Shaping a minibinder against an integrase DNA-binding domain-containing protein

The target, from Roseomonas mucosa, is an integrase DNA-binding domain-containing protein, or possibly one domain of it: MKVRALLAKGEAKRTSDGGNLYLVVTGPETGNWALRYMREGKAREMGLGAAVLDGRGAGLTLAEARDEAARLVRILRDGGDPLAVWIGME

The starting design is a helical minibinder of 73 residues: SREEFLEFISEFLGGRPWDPELMRELREFIRELIKKPGFKRLFENWDAEARRLMQEMLEEFVRRIRERRRRRQ

This is the structural model for those sequences.
């Protein structure tokens, strides 16, 4: 995934990182990481944080977003719901 | 029901432009809210009134966070 190019282009769209992790671009230099998954037959999207290119900003780099997505996918594989865990219901 | 509440939360969060501080504050607010004894009845009997009340409560919390940040800046 070419995060710098996607943010610079600024097209409003969701770009998959090849799995459940998506970069959601909403405008020039404005993007958020999201996890998309199926739960109870419905698609669910869970925001993970702002996309940043390095570790200086308040947000997640691609590597950090991939780590978080992997953690959340393990919850899903174990029969849990990442959103429920995030808010403390699981 | 549990799934109906989670769907509401997903929709509430997904429909907003977020910054990290607001997301952290909102997460902690929701986490504390669901610990309260009365919350179980709300989520078990999730209806249109429960949804409306929760929506209003969360929107008010978001407004308060944004107001607080504006005064600090």
């Amino acid at each position: 995934m070419k995060v710098r190019a996607l943010l610079a282009k600024g097209e409003a769209k969701r770009t998959s990182d090849g799995g459940n992790l998506y970069l959601v671009v909403t405008g020039p230099e404005t993007g958020n990481w999201a996890l998309r998954y199926m739960r109870e037959g419905k698609a669910r999207e869970m925001g993970l944080g702002a996309a940043v290119l390095d570790g200086r900003g308040a947000g997640l780099t691609l590597a950090e977003a991939r780590d978080e997505a992997a953690r959340l996918v393990r919850i899903l594989r174990d029969g849990g719901d990442p959103l429920a865990v995030w808010i403390g219901m699981e | 029901s549990r799934e109906e509440f989670l769907e509401f939360i997903s929709e509430f969060l997904g429909g907003r432009p977020w910054d990290p501080e607001l997301m952290r504050e909102l997460r902690e607010f929701i986490r504390e809210l669901i610990k309260k004894p009365g919350f179980k009845r709300l989520f078990e009997n999730w209806d249109a009134e429960a949804r409306r009340l929760m929506q209003e409560m969360l929107e008010e919390f978001v407004r308060r966070i944004r107001e607080r940040r504006r005064r600090r800046q």

The site includes a largely hydrophobic target helix, L83 to I87, and the loop after it, which carries M89. Alongside lie strands bearing N32, the basic K42 and R44, and the stretch from E45 to A50. All structures and outcomes here are computed rather than measured, so read every effect on binding as a prediction. Each design is made from, and compared with, the best so far, called the parent.

The first swap is L6R, in binder helix 1, where leucine rests against target L83, A84 and M89. The design ranks far worse and yields no reliable pose. Placing a charge in this hydrophobic patch is probably costly.

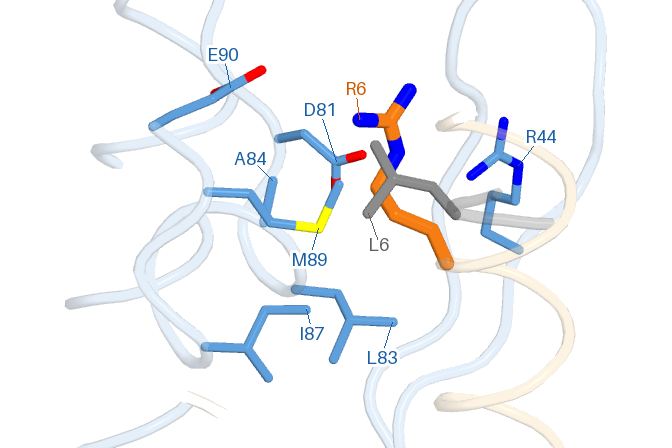
L6R is shown with the old side chain gray, the new one orange, and target residues including L83, A84 and M89 blue. Throughout, dashed lines are the polar contacts of just the one model drawn; only those that persist from model to model count as bonds in the text.

R27F replaces a helix 2 arginine that lies against target W86 and hydrogen-bonds to its backbone. The predicted effect is strongly negative, and the binder cannot be placed with confidence. Phenylalanine's side chain cannot donate that hydrogen bond, a likely cause.

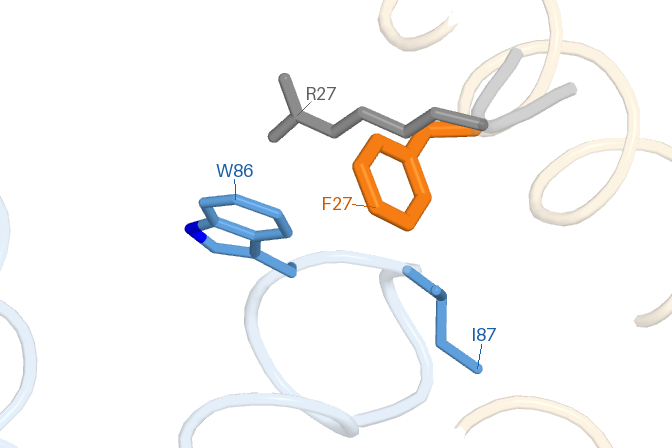
R27F appears beside target W86 and I87.

The next design pairs R27F with L6I, changing both the arginine at target W86 and the leucine at target L83, A84 and M89. It ranks far worse, again without a dependable pose. Since R27F does this alone, the effect of isoleucine remains unknown.

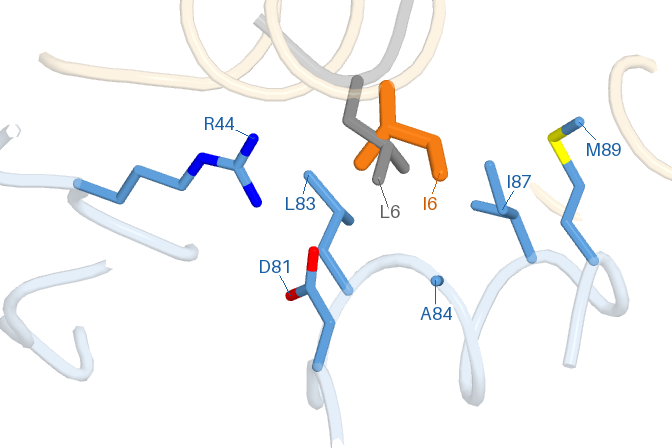
L6I is drawn among target L83, A84, I87 and M89.

E3R reverses a helix 1 charge that pairs with target R44 but sits near the acidic E40 and D81. The ranking is about unchanged, and the parent stays. Arginine forms a salt bridge with target E40 while approaching the like-charged K42, so gains and losses plausibly cancel.

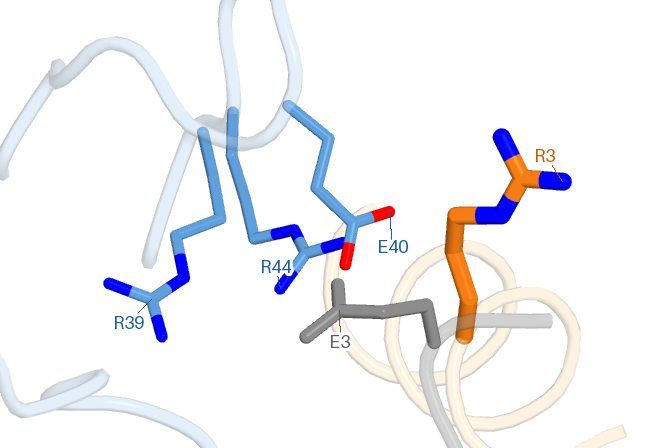
E3R is shown with target R39, E40 and R44.

R2S and S10R come together in helix 1. Binder R2 contacts target M89 and pairs with E90, while binder S10 touches target R44 and hydrogen-bonds to the E45 backbone. The combination is computed to be unfavorable. The pose shifts, S2 only grazes target M89, and R10 pairs with target D81 but nears the basic R39 and R44. Lost hydrogen bonds or charge repulsion could be responsible, and neither swap can be singled out.

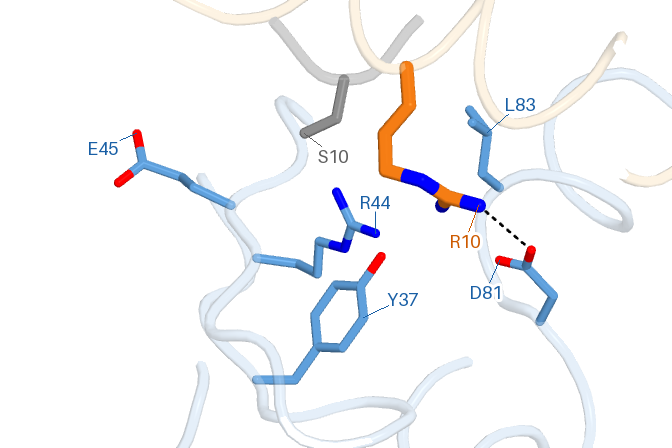
S10R appears with target R44, E45, D81 and L83.

F5I and L13W alter helix 1 residues that touch target M89 and W86, respectively. This design ranks worse. Both contacts persist and W13 also reaches target L83, but binder R2 loses its salt bridge to target E90. The contacts do not show which swap is responsible.

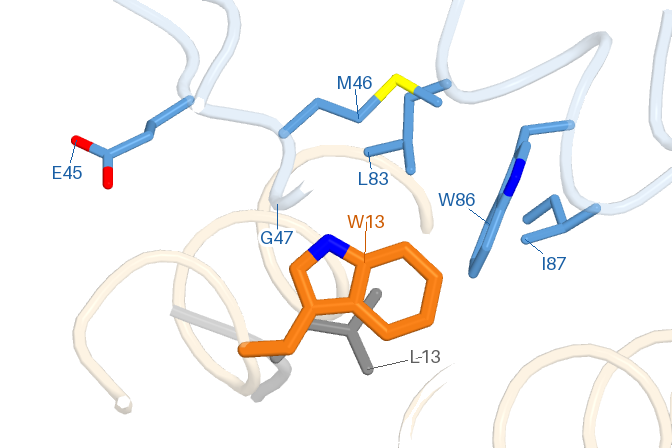
L13W is drawn near target G47, L83 and W86.

W18M changes a binder loop tryptophan that only brushes target N32. The predicted effect is positive, and this design becomes the parent. The backbone of M18 now hydrogen-bonds to that of target A50, suggesting that removing the bulky ring lets the loop settle against the strand.

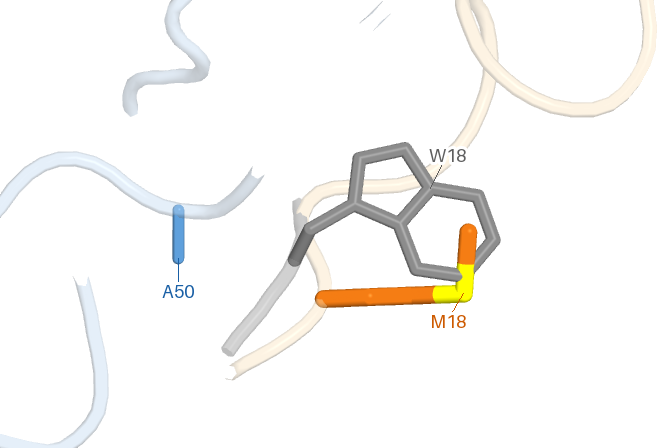
W18M is shown by target A50, with the old binder laid onto the new pose.

I9Y and L13Q introduce polar groups into helix 1, where the old residues meet target L83 and W86, respectively. The pair is computed to be highly unfavorable. Y9 touches target L83 and I87, and Q13 hydrogen-bonds to the target G47 backbone. Binder positions 13 and 23 both lose contact with target W86, so uncovering that ring may be the cost, though neither swap is isolated.

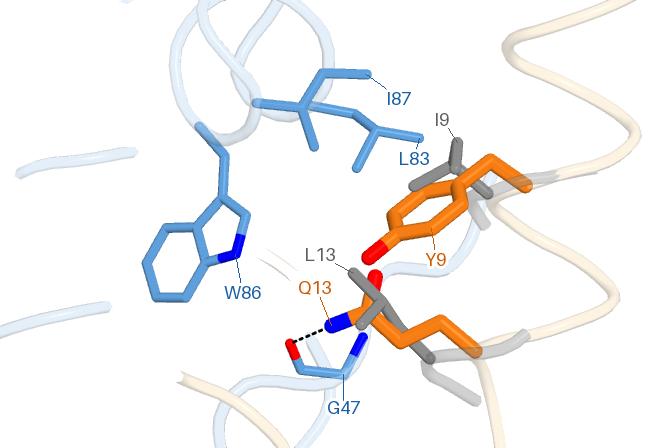
L13Q and I9Y appear with target G47, L83, W86 and I87.

E3R returns alongside P17R. Binder E3 pairs with target R44, and the loop proline sits against target N32 and A50. The predicted effect is negative. R17 keeps the proline's partners, while R3 loses the salt bridge and nears target K42. Lost loop rigidity may matter, but E3R, though neutral earlier, forms no replacement bridge here.

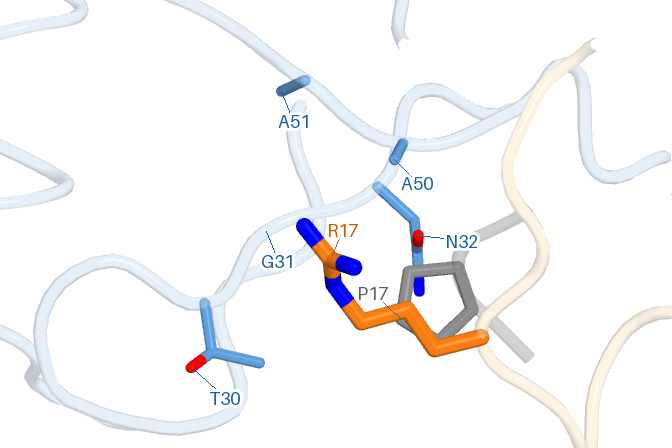
P17R is drawn with target N32 and A50.

M23R replaces a helix 2 methionine lying against target L48, G49 and W86. The design ranks far better and becomes the parent. Arginine still touches target L48 and W86 and adds hydrogen bonds to the G47 and L48 backbone, while the binder's L13 backbone gains one to target N32. Its long stem probably preserves the packing as its tip satisfies exposed carbonyls.

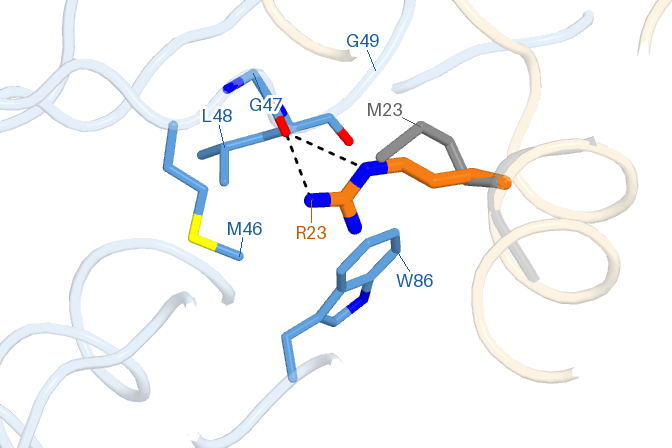
M23R is shown among target G47, L48, G49 and W86.

E7D and R27Q shorten two binder side chains, a helix 1 glutamate paired with target K42 and the arginine at target W86. Together they are computed to be favorable, and both pass into the parent. D7 forms salt bridges with target K42 and R44, while Q27 retains the packing and backbone hydrogen bond at W86. Better charge pairing is a plausible reason, but the credit belongs to the pair.

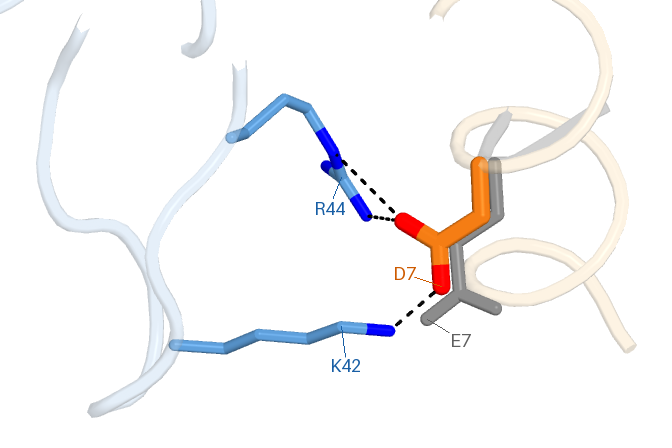
E7D appears with target K42 and R44.

R23Y puts a ring in place of the arginine that bonds to the target G47 and L48 backbone. The predicted effect is strongly negative. Tyrosine hydrogen-bonds to target G47 and W86 but not L48, and the bond from binder L13 to target N32 disappears. A hydroxyl seems a poor substitute for arginine's array of donors.

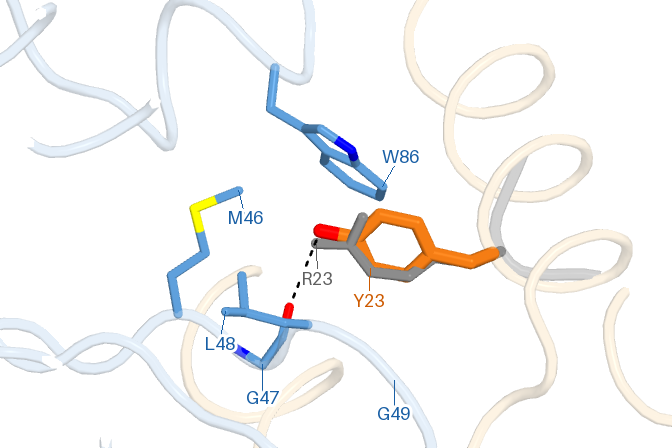
R23Y is drawn near target G47, L48 and W86.

S10A removes the binder hydroxyl that bonds to the target E45 backbone. The swap is computed to be roughly neutral and is not kept. Alanine touches target R44, and the binder's G14 backbone gains a bond to target N32, perhaps compensating.

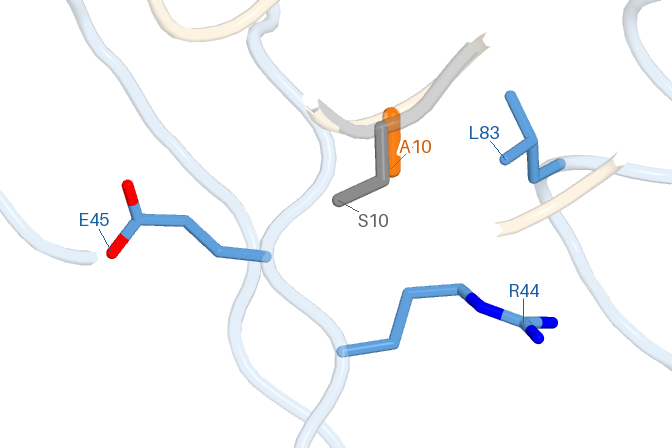
S10A is shown with target R44, E45 and L83.

L13M changes the leucine that covers target W86 and bonds through its backbone to target N32. It ranks about level with the parent, which stays. Methionine loses that bond but touches target G47 and W86, so a flexible hydrophobic chain appears adequate.

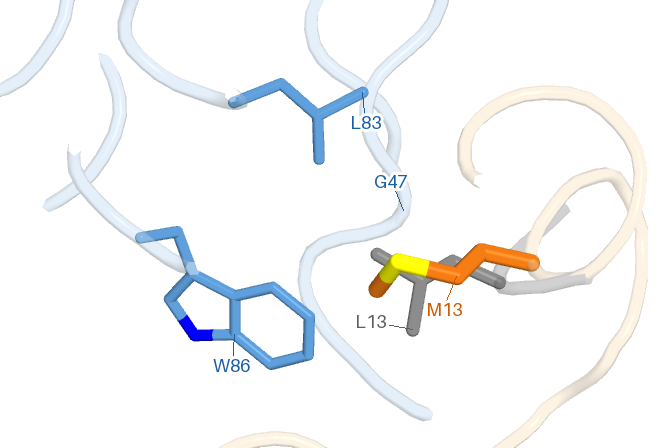
L13M appears beside target G47, L83 and W86.

M18L varies the loop residue whose backbone pairs with target A50. The predicted effect is negligible, and methionine is retained. The hydrogen bond survives, consistent with leucine allowing a similar loop shape.

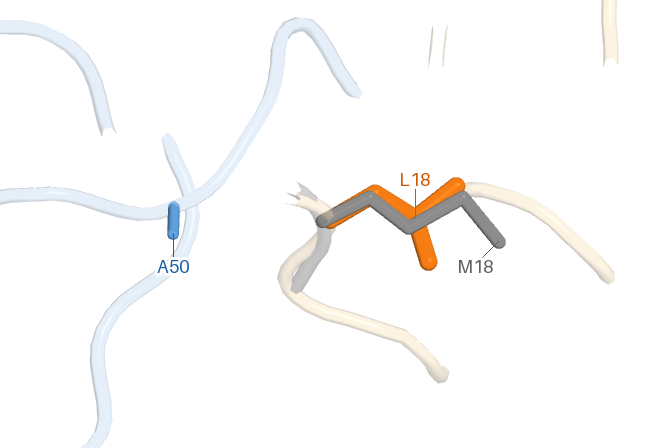
M18L is drawn with target A50.

M18V places valine at the same backbone contact with target A50. This design ranks worse. The bond remains, so the contacts offer no explanation, although valine's branching next to the backbone may strain the loop.

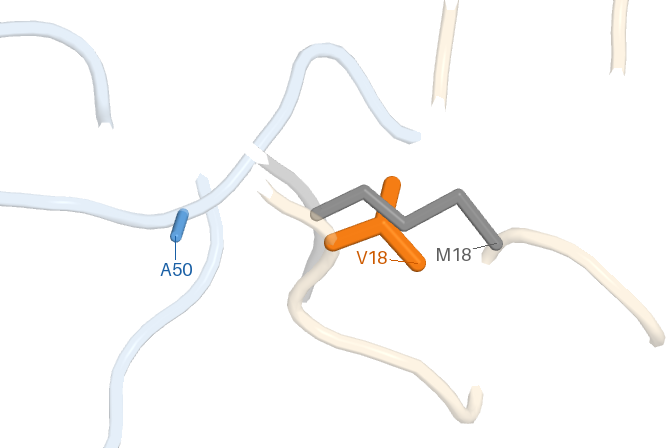
M18V is shown beside target A50.

L6F enlarges the leucine now nestled among target R44, L83, A84 and I87. The swap is computed to be unfavorable. Phenylalanine keeps these partners and adds target M89, but despite other gains, binder R2 loses target M89 and binder I9 loses target I87. The ring may be displacing its neighbors.

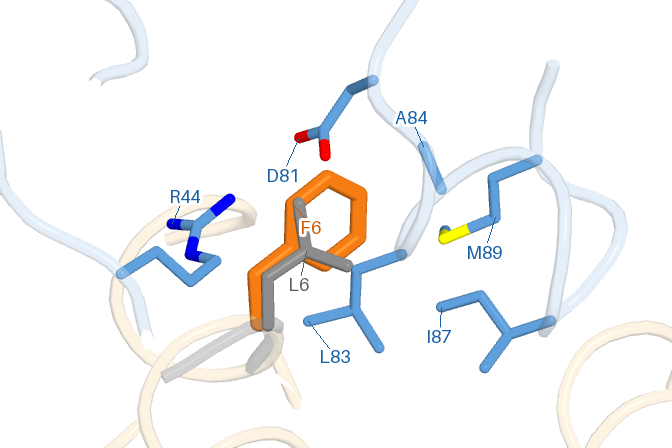
L6F appears among target R44, L83, A84, I87 and M89.

The best design carries E7D, W18M, M23R and R27Q, ranks far better than the start, and has a confidently predicted interface: SREEFLDFISEFLGGRPMDPELRRELQEFIRELIKKPGFKRLFENWDAEARRLMQEMLEEFVRRIRERRRRRQ

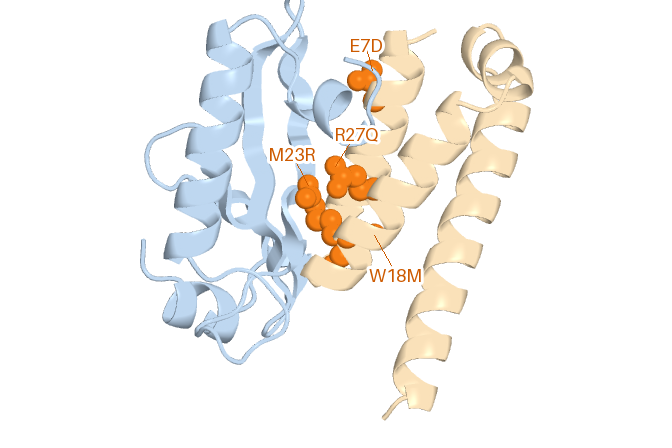
The final complex shows the target in pale blue and the binder in pale orange, with the swapped side chains as orange spheres.

Against this target, the predictions favor hydrophobic cover for the surface from L83 to M89, supplied by binder F5, L6, I9, L13 and I30. They also favor hydrogen bonds to the target backbone, above all from arginine at binder position 23, with donors such as glutamine at 27 and arginine at 31. Methionine or leucine suits binder position 18 beside target A50, and an acid at binder position 7 complements target K42 and R44.

The predictions disfavor arginine or phenylalanine at binder position 6, tryptophan or valine at 18, tyrosine at 23 and phenylalanine at 27. On the less direct evidence of paired swaps, they also argue against uncovering target W86 or crowding positive charge around target K42 and R44.